Engineer: This site on a bacterial 4Fe-4S ferredoxin-type domain-containing protein mixes acidic, basic and hydrophobic side chains. How does an antibody Fv cover the greasy parts while accommodating both kinds of charge?

The target is: MVMKKFPKITINEQWCKSCEICVEFCPKKVFDMGRFYPVVARPEDCIDCKLCEKLCPDFAITVTSPKET

The starting Fv is: VH: QVQLVQSGAEVKKPGSSVKVSCKASGGNFRRRNIHWVRQAPGQGLEWMGIIVPMVGFAYYNQRFKGRVTITADESTSTAYMELSSLRSEDTAVYYCARTIRLSRYRDNGFVWGQGTLVTVSS VL: DIVMTQTPLSLSVTPGQPASISCRSSQSLLLSGGISLLHWYLQKPGQSPQLLIYEGSNRYSGVPDRFSGSGSGTDFTLKISRVEAEDVGVYYCMQAWQVEPTFGQGTKLEIK

In silico complex, binder last:
């Protein structure tokens, strides 16, 4: 089990309709598109801004802040 | 093959509005975003905004201060850009541009419409 | 905003000779995975821009192999190994890091 220092990003594939807003609008380009759904390609670059969570029209993205050290 | 066909040239008076259409053919209209970019005579390219047709979400360049409205009509596969309160410096060629997927993971640049000349003169 | 700076702004080239265009961004366009979000377009006279090179170095479909892109991060170069008459136009680099892309000023290529 590896302790992560950056936010955990979860994508609900059942809800996601692949609009790609999260890919387009992430200020740190954390997401790429996979075959059908976004993938969290660069989670280490996430700044916990939660923009992807707020903008997702399908409510398919959850960003969980890392535990403070 | 995705193609973008824009409405014809327009001549407008200062203070009026213009609405430019951009009809997409080929591919899935809902699945690719459409950008609007303009080019004043002899000048470079200036981004105006983006629409996400799947959900109707639009985001604008703040320099236009609410003068731009971008919309999409899925039933006709057409995007629209409306610029209000026209000034002479708004004289430009207006392009729609659609993102393309060239790698498995990202949209990679634009395919452009043919452009629409809008001339604003008294 | 990311400022894109092209040099030179104008080039006059004898057919068959090489050409080189430089593009510099005010911040890095490099993803942590090694890809730079930089694209090159050619706008031929009277036409809309057309994609030449994507992600710094990849040629778009149908682009002749005399066009090549190189560079990473902040400094990028477009090269034409042997300029032909059809290459005339204005070349633009564009950053795709932000939702709002920004473009270089353009480099006008002419034939002597």
């Amino acid at each position: 089990m590896v302790m992560k220092k950056f936010p955990k990003i979860t994508i609900n594939e059942q809800w996601c309709k692949s609009c790609e807003i999260c890919v387009e609008f992430c200020p740190k380009k954390v997401f790429d598109m996979g075959r059908f759904y976004p993938v969290v390609a660069r989670p280490e670059d996430c700044i916990d801004c939660k923009l992807c969570e707020k903008l997702c029209p399908d409510f398919a993205i959850t960003v969980t802040s890392p535990k403070e050290t | 093959q995705v193609q973008l066909v824009q409405s014809g040239a327009e001549v407008k008076k200062p203070g009026s509005s213009v609405k430019v259409s951009c009809k997409a053919s080929g591919g899935n209209f809902r699945r690719r975003n459409i950008h609007w970019v303009r080019q004043a005579p002899g000048q470079g390219l200036e981004w105006m905004g983006i629409i996400v047709p799947m959900v109707g979400f639009a985001y604008y360049n703040q320099r236009f201060k609410g003068r731009v409205t971008i919309t999409a009509d899925e039933s006709t596969s057409t995007a629209y850009m409306e610029l209000s309160s026209l000034r002479s410096e708004d004289t430009a060629v207006y392009y729609c541009a659609r993102t393309i997927r060239l790698s498995r993971y990202r949209d990679n640049g634009f395919v452009w419409g043919q452009g629409t000349l809008v001339t604003v003169s008294s | 905003d990311i400022v894109m700076t092209q040099t030179p702004l104008s080039l006059s080239v004898t057919p068959g000779q090489p050409a080189s265009i430089s593009c510099r961004s005010s911040q890095s366009l490099l993803l942590s995975g090694g890809i730079s979000l930089l694209h090159w377009y050619l706008q031929k006279p009277g036409q809309s821009p057309q994609l030449l090179i994507y992600e710094g170095s990849n040629r778009y479909s149908g682009v002749p192999d005399r066009f090549s892109g190189s560079g990473s991060g902040t400094d990028f170069t477009l090269k034409i190994s042997r300029v032909e008459a059809e290459d005339v136009g204005v070349y633009y680099c564009m950053q795709a890091w932000q939702v709002e892309p920004t473009f270089g000023q353009g480099t006008k290529l002419e034939i002597k």

Analyst: Every structure and outcome here comes from computational prediction, with no binding measurements behind it. Binder residues carry HC or LC, for heavy or light chain, and unprefixed residues are the target's. Numbering is sequential along each chain.

Engineer: The first mutant pairs LC L31->D with LC S32->I. The leucine rests against K29 and R42, and the serine hydrogen-bonds to D45.

Analyst: A large predicted loss. The model cannot place this binder reliably, so neither new contacts nor individual blame can be assigned.

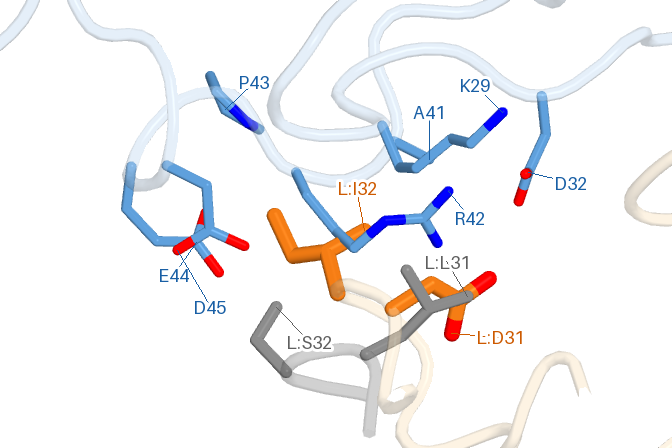
LC L31->D and LC S32->I are overlaid on the earlier pose near K29, R42 and D45, with old side chains gray, new ones orange and target residues blue. Dashes in these pictures mark polar contacts in a single prediction; the description keeps to bonds found in a majority of the models.

Engineer: What about LC W97->F with LC Q98->T? The tryptophan lies against K29 and hydrogen-bonds to it through its own backbone, while the glutamine has no stable contact.

Analyst: Predicted binding is about level, so the start remains the incumbent. Phenylalanine keeps the packing without the hydrogen bond, and threonine grazes K29. A smaller ring appears adequate.

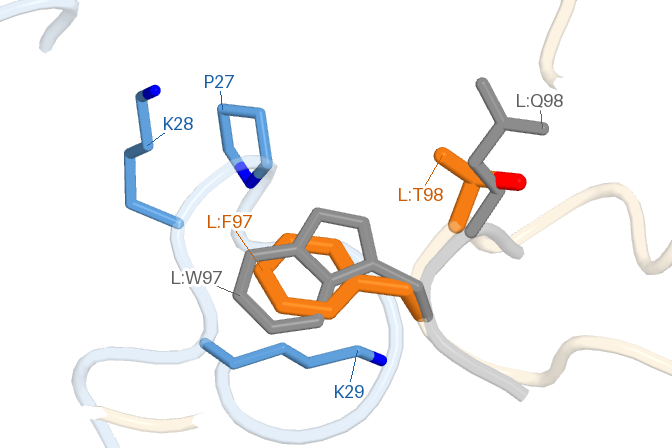
LC W97->F and LC Q98->T are shown beside P27, K28 and K29.

Engineer: And HC R32->Y with HC R104->Y? The first arginine brushes E20, and the second sits near the similarly charged R35.

Analyst: This mutant is less likely to bind, by the model. Removing a repulsion sounds helpful, but no dependable pose emerges to explain the result.

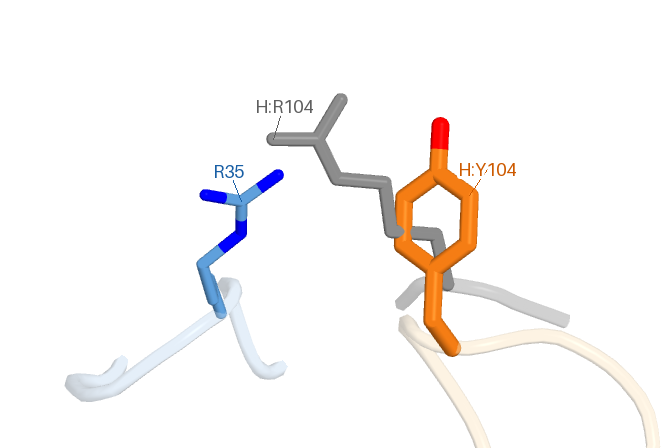
HC R104->Y is shown beside R35.

Engineer: HC D107, in CDR-H3, lies near two other acids, E20 and E24. What does HC D107->R do?

Analyst: The prediction hardly moves, and the incumbent stays. Arginine forms a salt bridge with E20, but HC I50 loses its packing against E24, possibly offsetting that benefit.

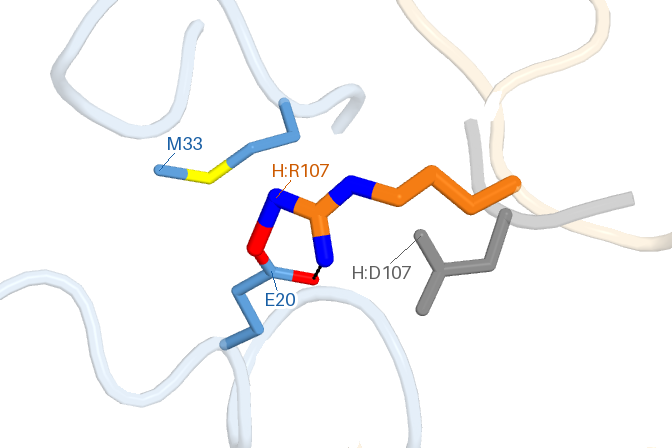
HC D107->R is shown with E20 and M33.

Engineer: Suppose HC D107->R comes with LC G33->D, replacing a glycine that has no lasting contact.

Analyst: A predicted gain, and both swaps enter the incumbent. The arginine again pairs with E20, which HC R101 releases, while the aspartate bridges to R42 despite nearby D32. The difference from the previous mutant points to the aspartate, though whether it needs the arginine is untested.

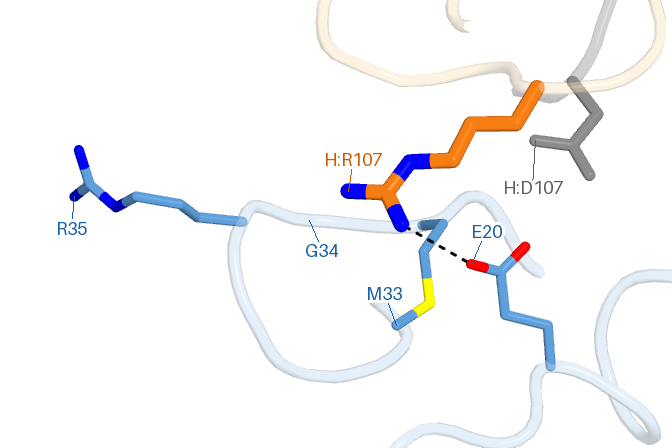
HC D107->R is shown among E20, M33, G34 and R35.

Engineer: From there, how does LC S32->Y fare, replacing the hydrogen-bond partner of D45?

Analyst: It is predicted to bind worse. Tyrosine leans on R42 instead of bonding to D45, and LC W97 loses a hydrogen bond to the P27 backbone. The small serine probably fits this polar spot better.

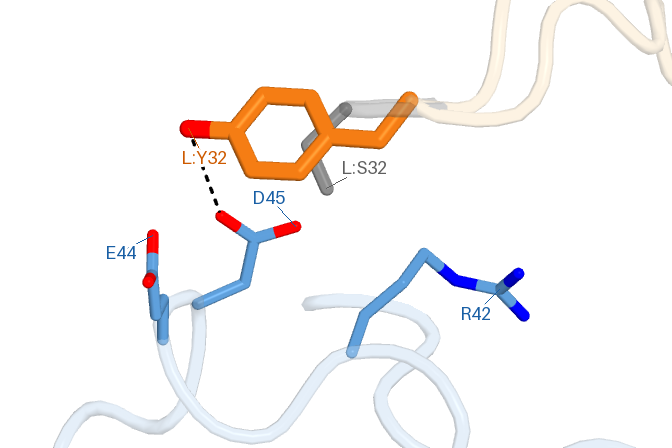
LC S32->Y is shown with R42, E44 and D45.

Engineer: HC Y105 touches D32 and shares a backbone-to-backbone hydrogen bond with M33. What about HC Y105->N?

Analyst: No real change is predicted, so tyrosine stays. Asparagine preserves both contacts, suggesting that the ring is dispensable.

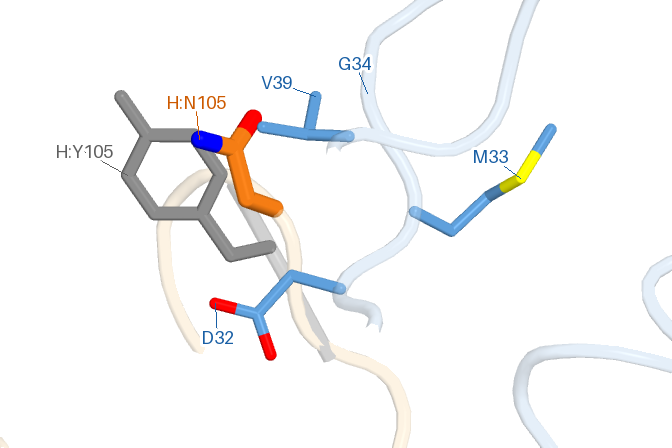
HC Y105->N is shown with D32, M33, G34 and V39.

Engineer: Take HC F57->W with LC S32->H. The phenylalanine covers the helical residues I21 and F25, and the serine bonds to D45.

Analyst: The pair gives a predicted loss. Histidine hydrogen-bonds to both E44 and D45, but tryptophan retains only F25. Either the missing I21 contact or extra bulk at LC position 32 could be responsible.

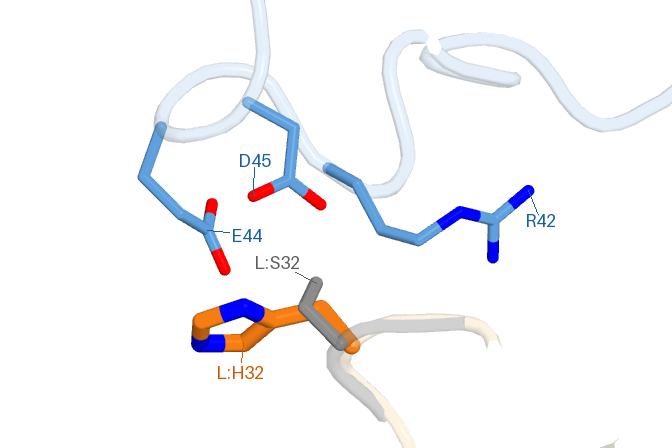
LC S32->H is shown with R42, E44 and D45.

Engineer: How about LC D33->E with LC A96->S? The aspartate pairs with R42, and the alanine just reaches K29.

Analyst: By the model, this ties with the incumbent, and neither swap is kept. Glutamate maintains the bridge, still near D32, and the serine's backbone bonds to K29. Either acid seems to serve.

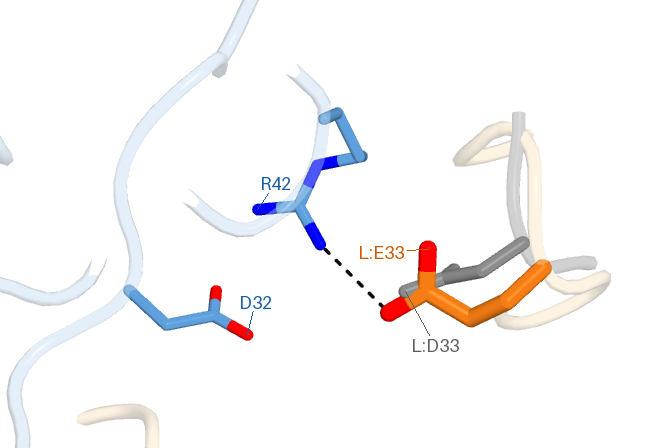
LC D33->E is shown with D32 and R42.

Engineer: And HC M54->L with LC W97->F? The methionine touches C19, while the tryptophan now engages P27, K28 and K29.

Analyst: Predicted binding is much the same, and the incumbent holds. Leucine meets K17 and C19, while phenylalanine keeps only the K29 packing. The tryptophan's extra contacts may be worth little, or leucine may compensate.

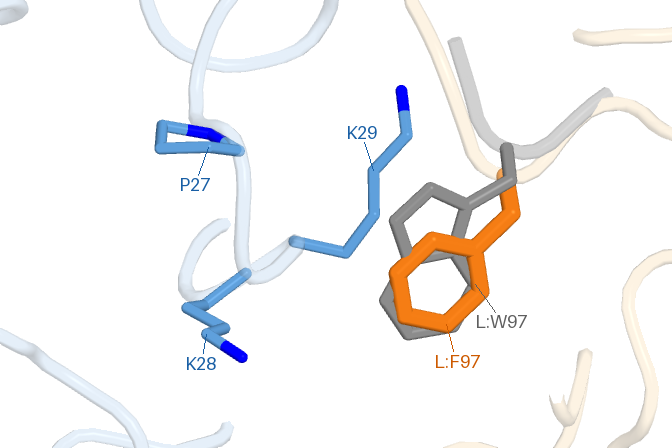
LC W97->F is shown with P27, K28 and K29.

Engineer: LC V99, in CDR-L3, sits against E24 and F25 on the helix. What happens with LC V99->Y?

Analyst: Binding becomes less likely, by the model. Tyrosine keeps F25 but loses E24, perhaps because its long ring cannot settle where the compact valine does.

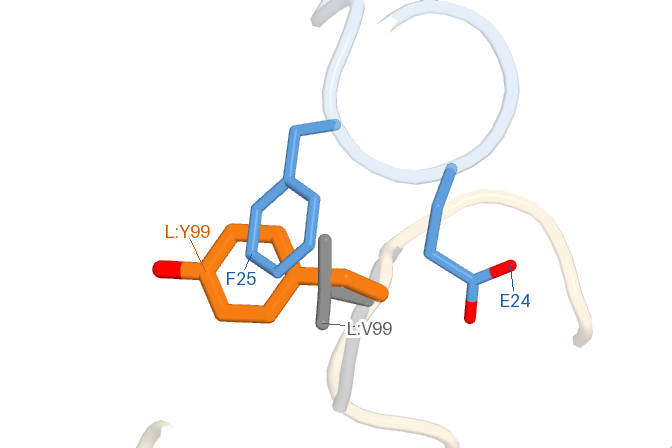
LC V99->Y is shown with E24 and F25.

Engineer: Consider LC V99->N at that same spot, together with HC N33->T, where the original asparagine hydrogen-bonds to E24.

Analyst: Another predicted loss. Threonine scarcely reaches E24, and LC N99 touches only F25. Both valine replacements thus give up E24, a plausible common cause, although the two swaps here cannot be separated.

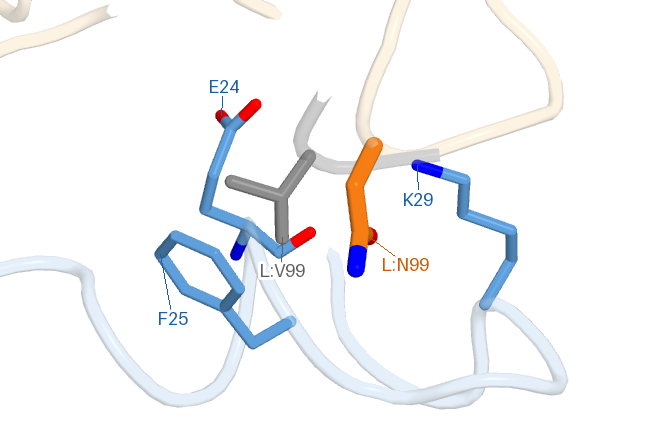
LC V99->N is shown with E24, F25 and K29.

Engineer: LC L37, in CDR-L1, presses against K29. What does LC L37->G do?

Analyst: It is predicted to bind far worse. Glycine makes no lasting contact, and LC W97 loses its hydrogen bonds to P27 and K29 along with its K28 packing. Leucine likely braces this whole patch, and a flexible glycine may also loosen the binder's loop.

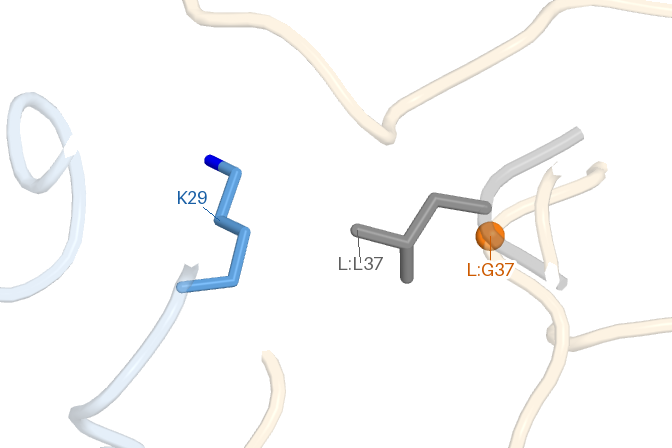
LC L37->G is shown beside K29.

Engineer: What about HC Y105->R, at the tyrosine that contacts D32 and the M33 backbone?

Analyst: This mutant is more likely to bind, by the model, and becomes the incumbent. Arginine keeps both contacts, and HC R101 gains hydrogen bonds to the M33 and G34 backbone. Since asparagine makes no difference here, positive charge near D32 or a better-seated loop is a likelier reason than removal of the ring.

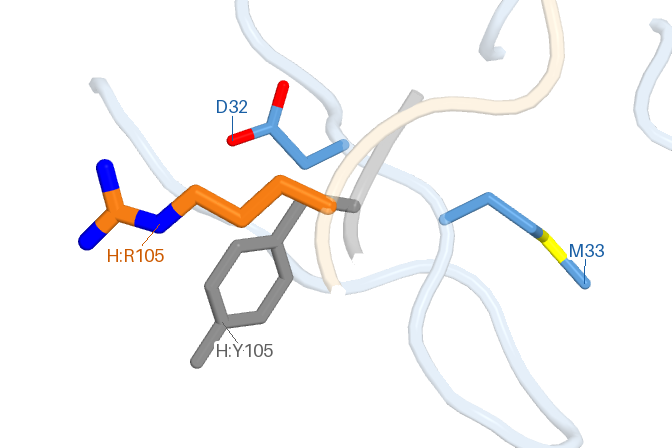
HC Y105->R is shown with D32 and M33.

Engineer: LC P101 makes no consistent contact with the target. How does LC P101->R fare?

Analyst: It is predicted to bind better and is carried forward. Arginine forms a salt bridge with E24, apparently putting an idle position to work without displacing other contacts.

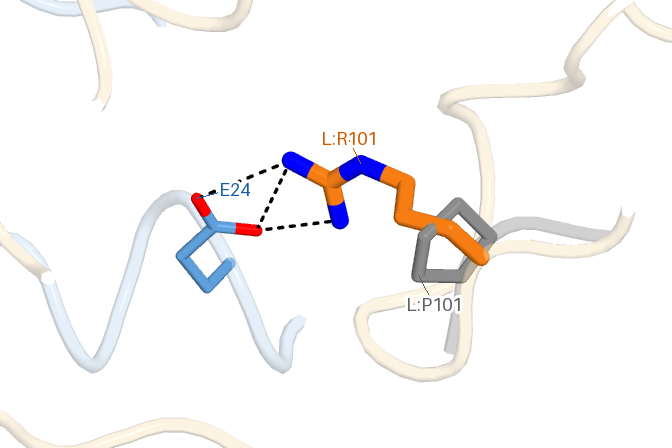
LC P101->R is shown beside E24.

Engineer: On the other chain, take HC R101->E with HC R104->Y. The first arginine bonds to the backbone of M33 and G34, and the second skims those residues.

Analyst: A predicted loss. Neither replacement holds a contact. Glutamate's side chain cannot donate hydrogen bonds to backbone carbonyls, which may explain it, but HC R104->Y appears in two losing pairs and could contribute.

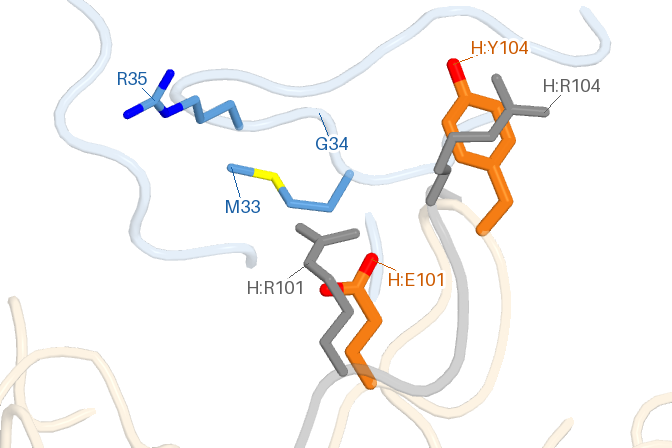
HC R101->E and HC R104->Y are shown with M33, G34 and R35.

Engineer: And LC R101->K, at the arginine paired with E24?

Analyst: The prediction is essentially unchanged, so arginine stays. Lysine makes the same salt bridge, suggesting that a positive charge on a long side chain is what counts.

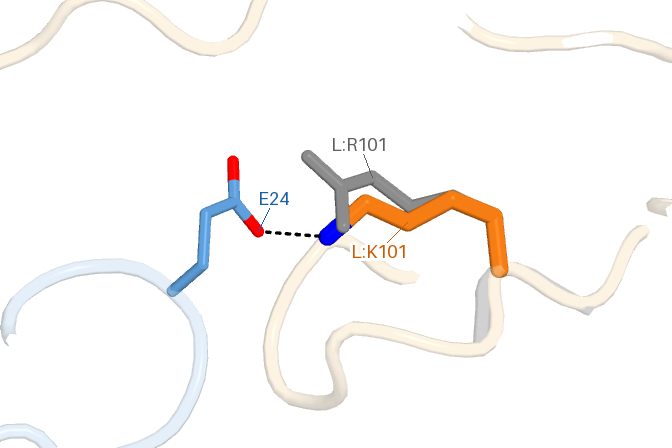
LC R101->K is shown beside E24.

Engineer: Which design comes out best overall?

Analyst: The one carrying HC Y105->R, HC D107->R, LC G33->D and LC P101->R. It is predicted to bind far better than the start, with a confidently modelled interface in which HC R105 also forms a salt bridge with D32.

Its sequence is: VH: QVQLVQSGAEVKKPGSSVKVSCKASGGNFRRRNIHWVRQAPGQGLEWMGIIVPMVGFAYYNQRFKGRVTITADESTSTAYMELSSLRSEDTAVYYCARTIRLSRRRRNGFVWGQGTLVTVSS VL: DIVMTQTPLSLSVTPGQPASISCRSSQSLLLSDGISLLHWYLQKPGQSPQLLIYEGSNRYSGVPDRFSGSGSGTDFTLKISRVEAEDVGVYYCMQAWQVERTFGQGTKLEIK

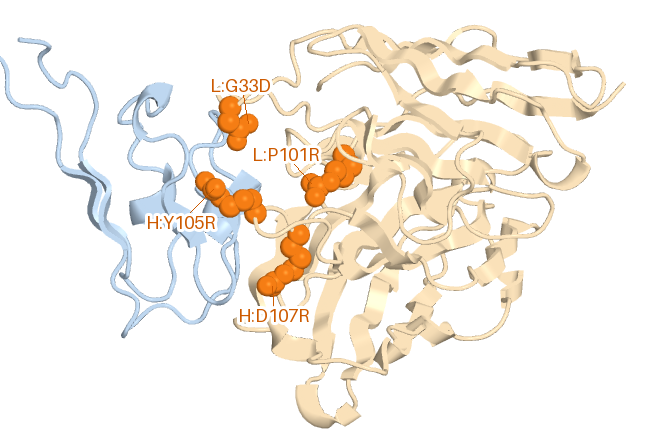
The whole final complex shows the target in pale blue and the binder in pale orange, with side chains that differ from the start as orange spheres.

Engineer: So what does this target want from a binder?

Analyst: The predictions favor charges matched locally: arginines at HC 105 and HC 106 by D32, arginine or lysine at LC 101 for E24, and an acid at LC 33 for R42, alongside HC R107 facing E20. They also favor keeping LC L37 and an aromatic at LC 97 against K29, compact LC V99 on the helix, and small, polar LC S32 at D45.

LC L31 against K29 and R42, HC F57 over I21 and F25, and HC R101 at the target's backbone look worth preserving, though that evidence comes from paired swaps. By the model, the things to avoid are stripping away the packing around K29 and putting bulky rings at LC 32 or LC 99.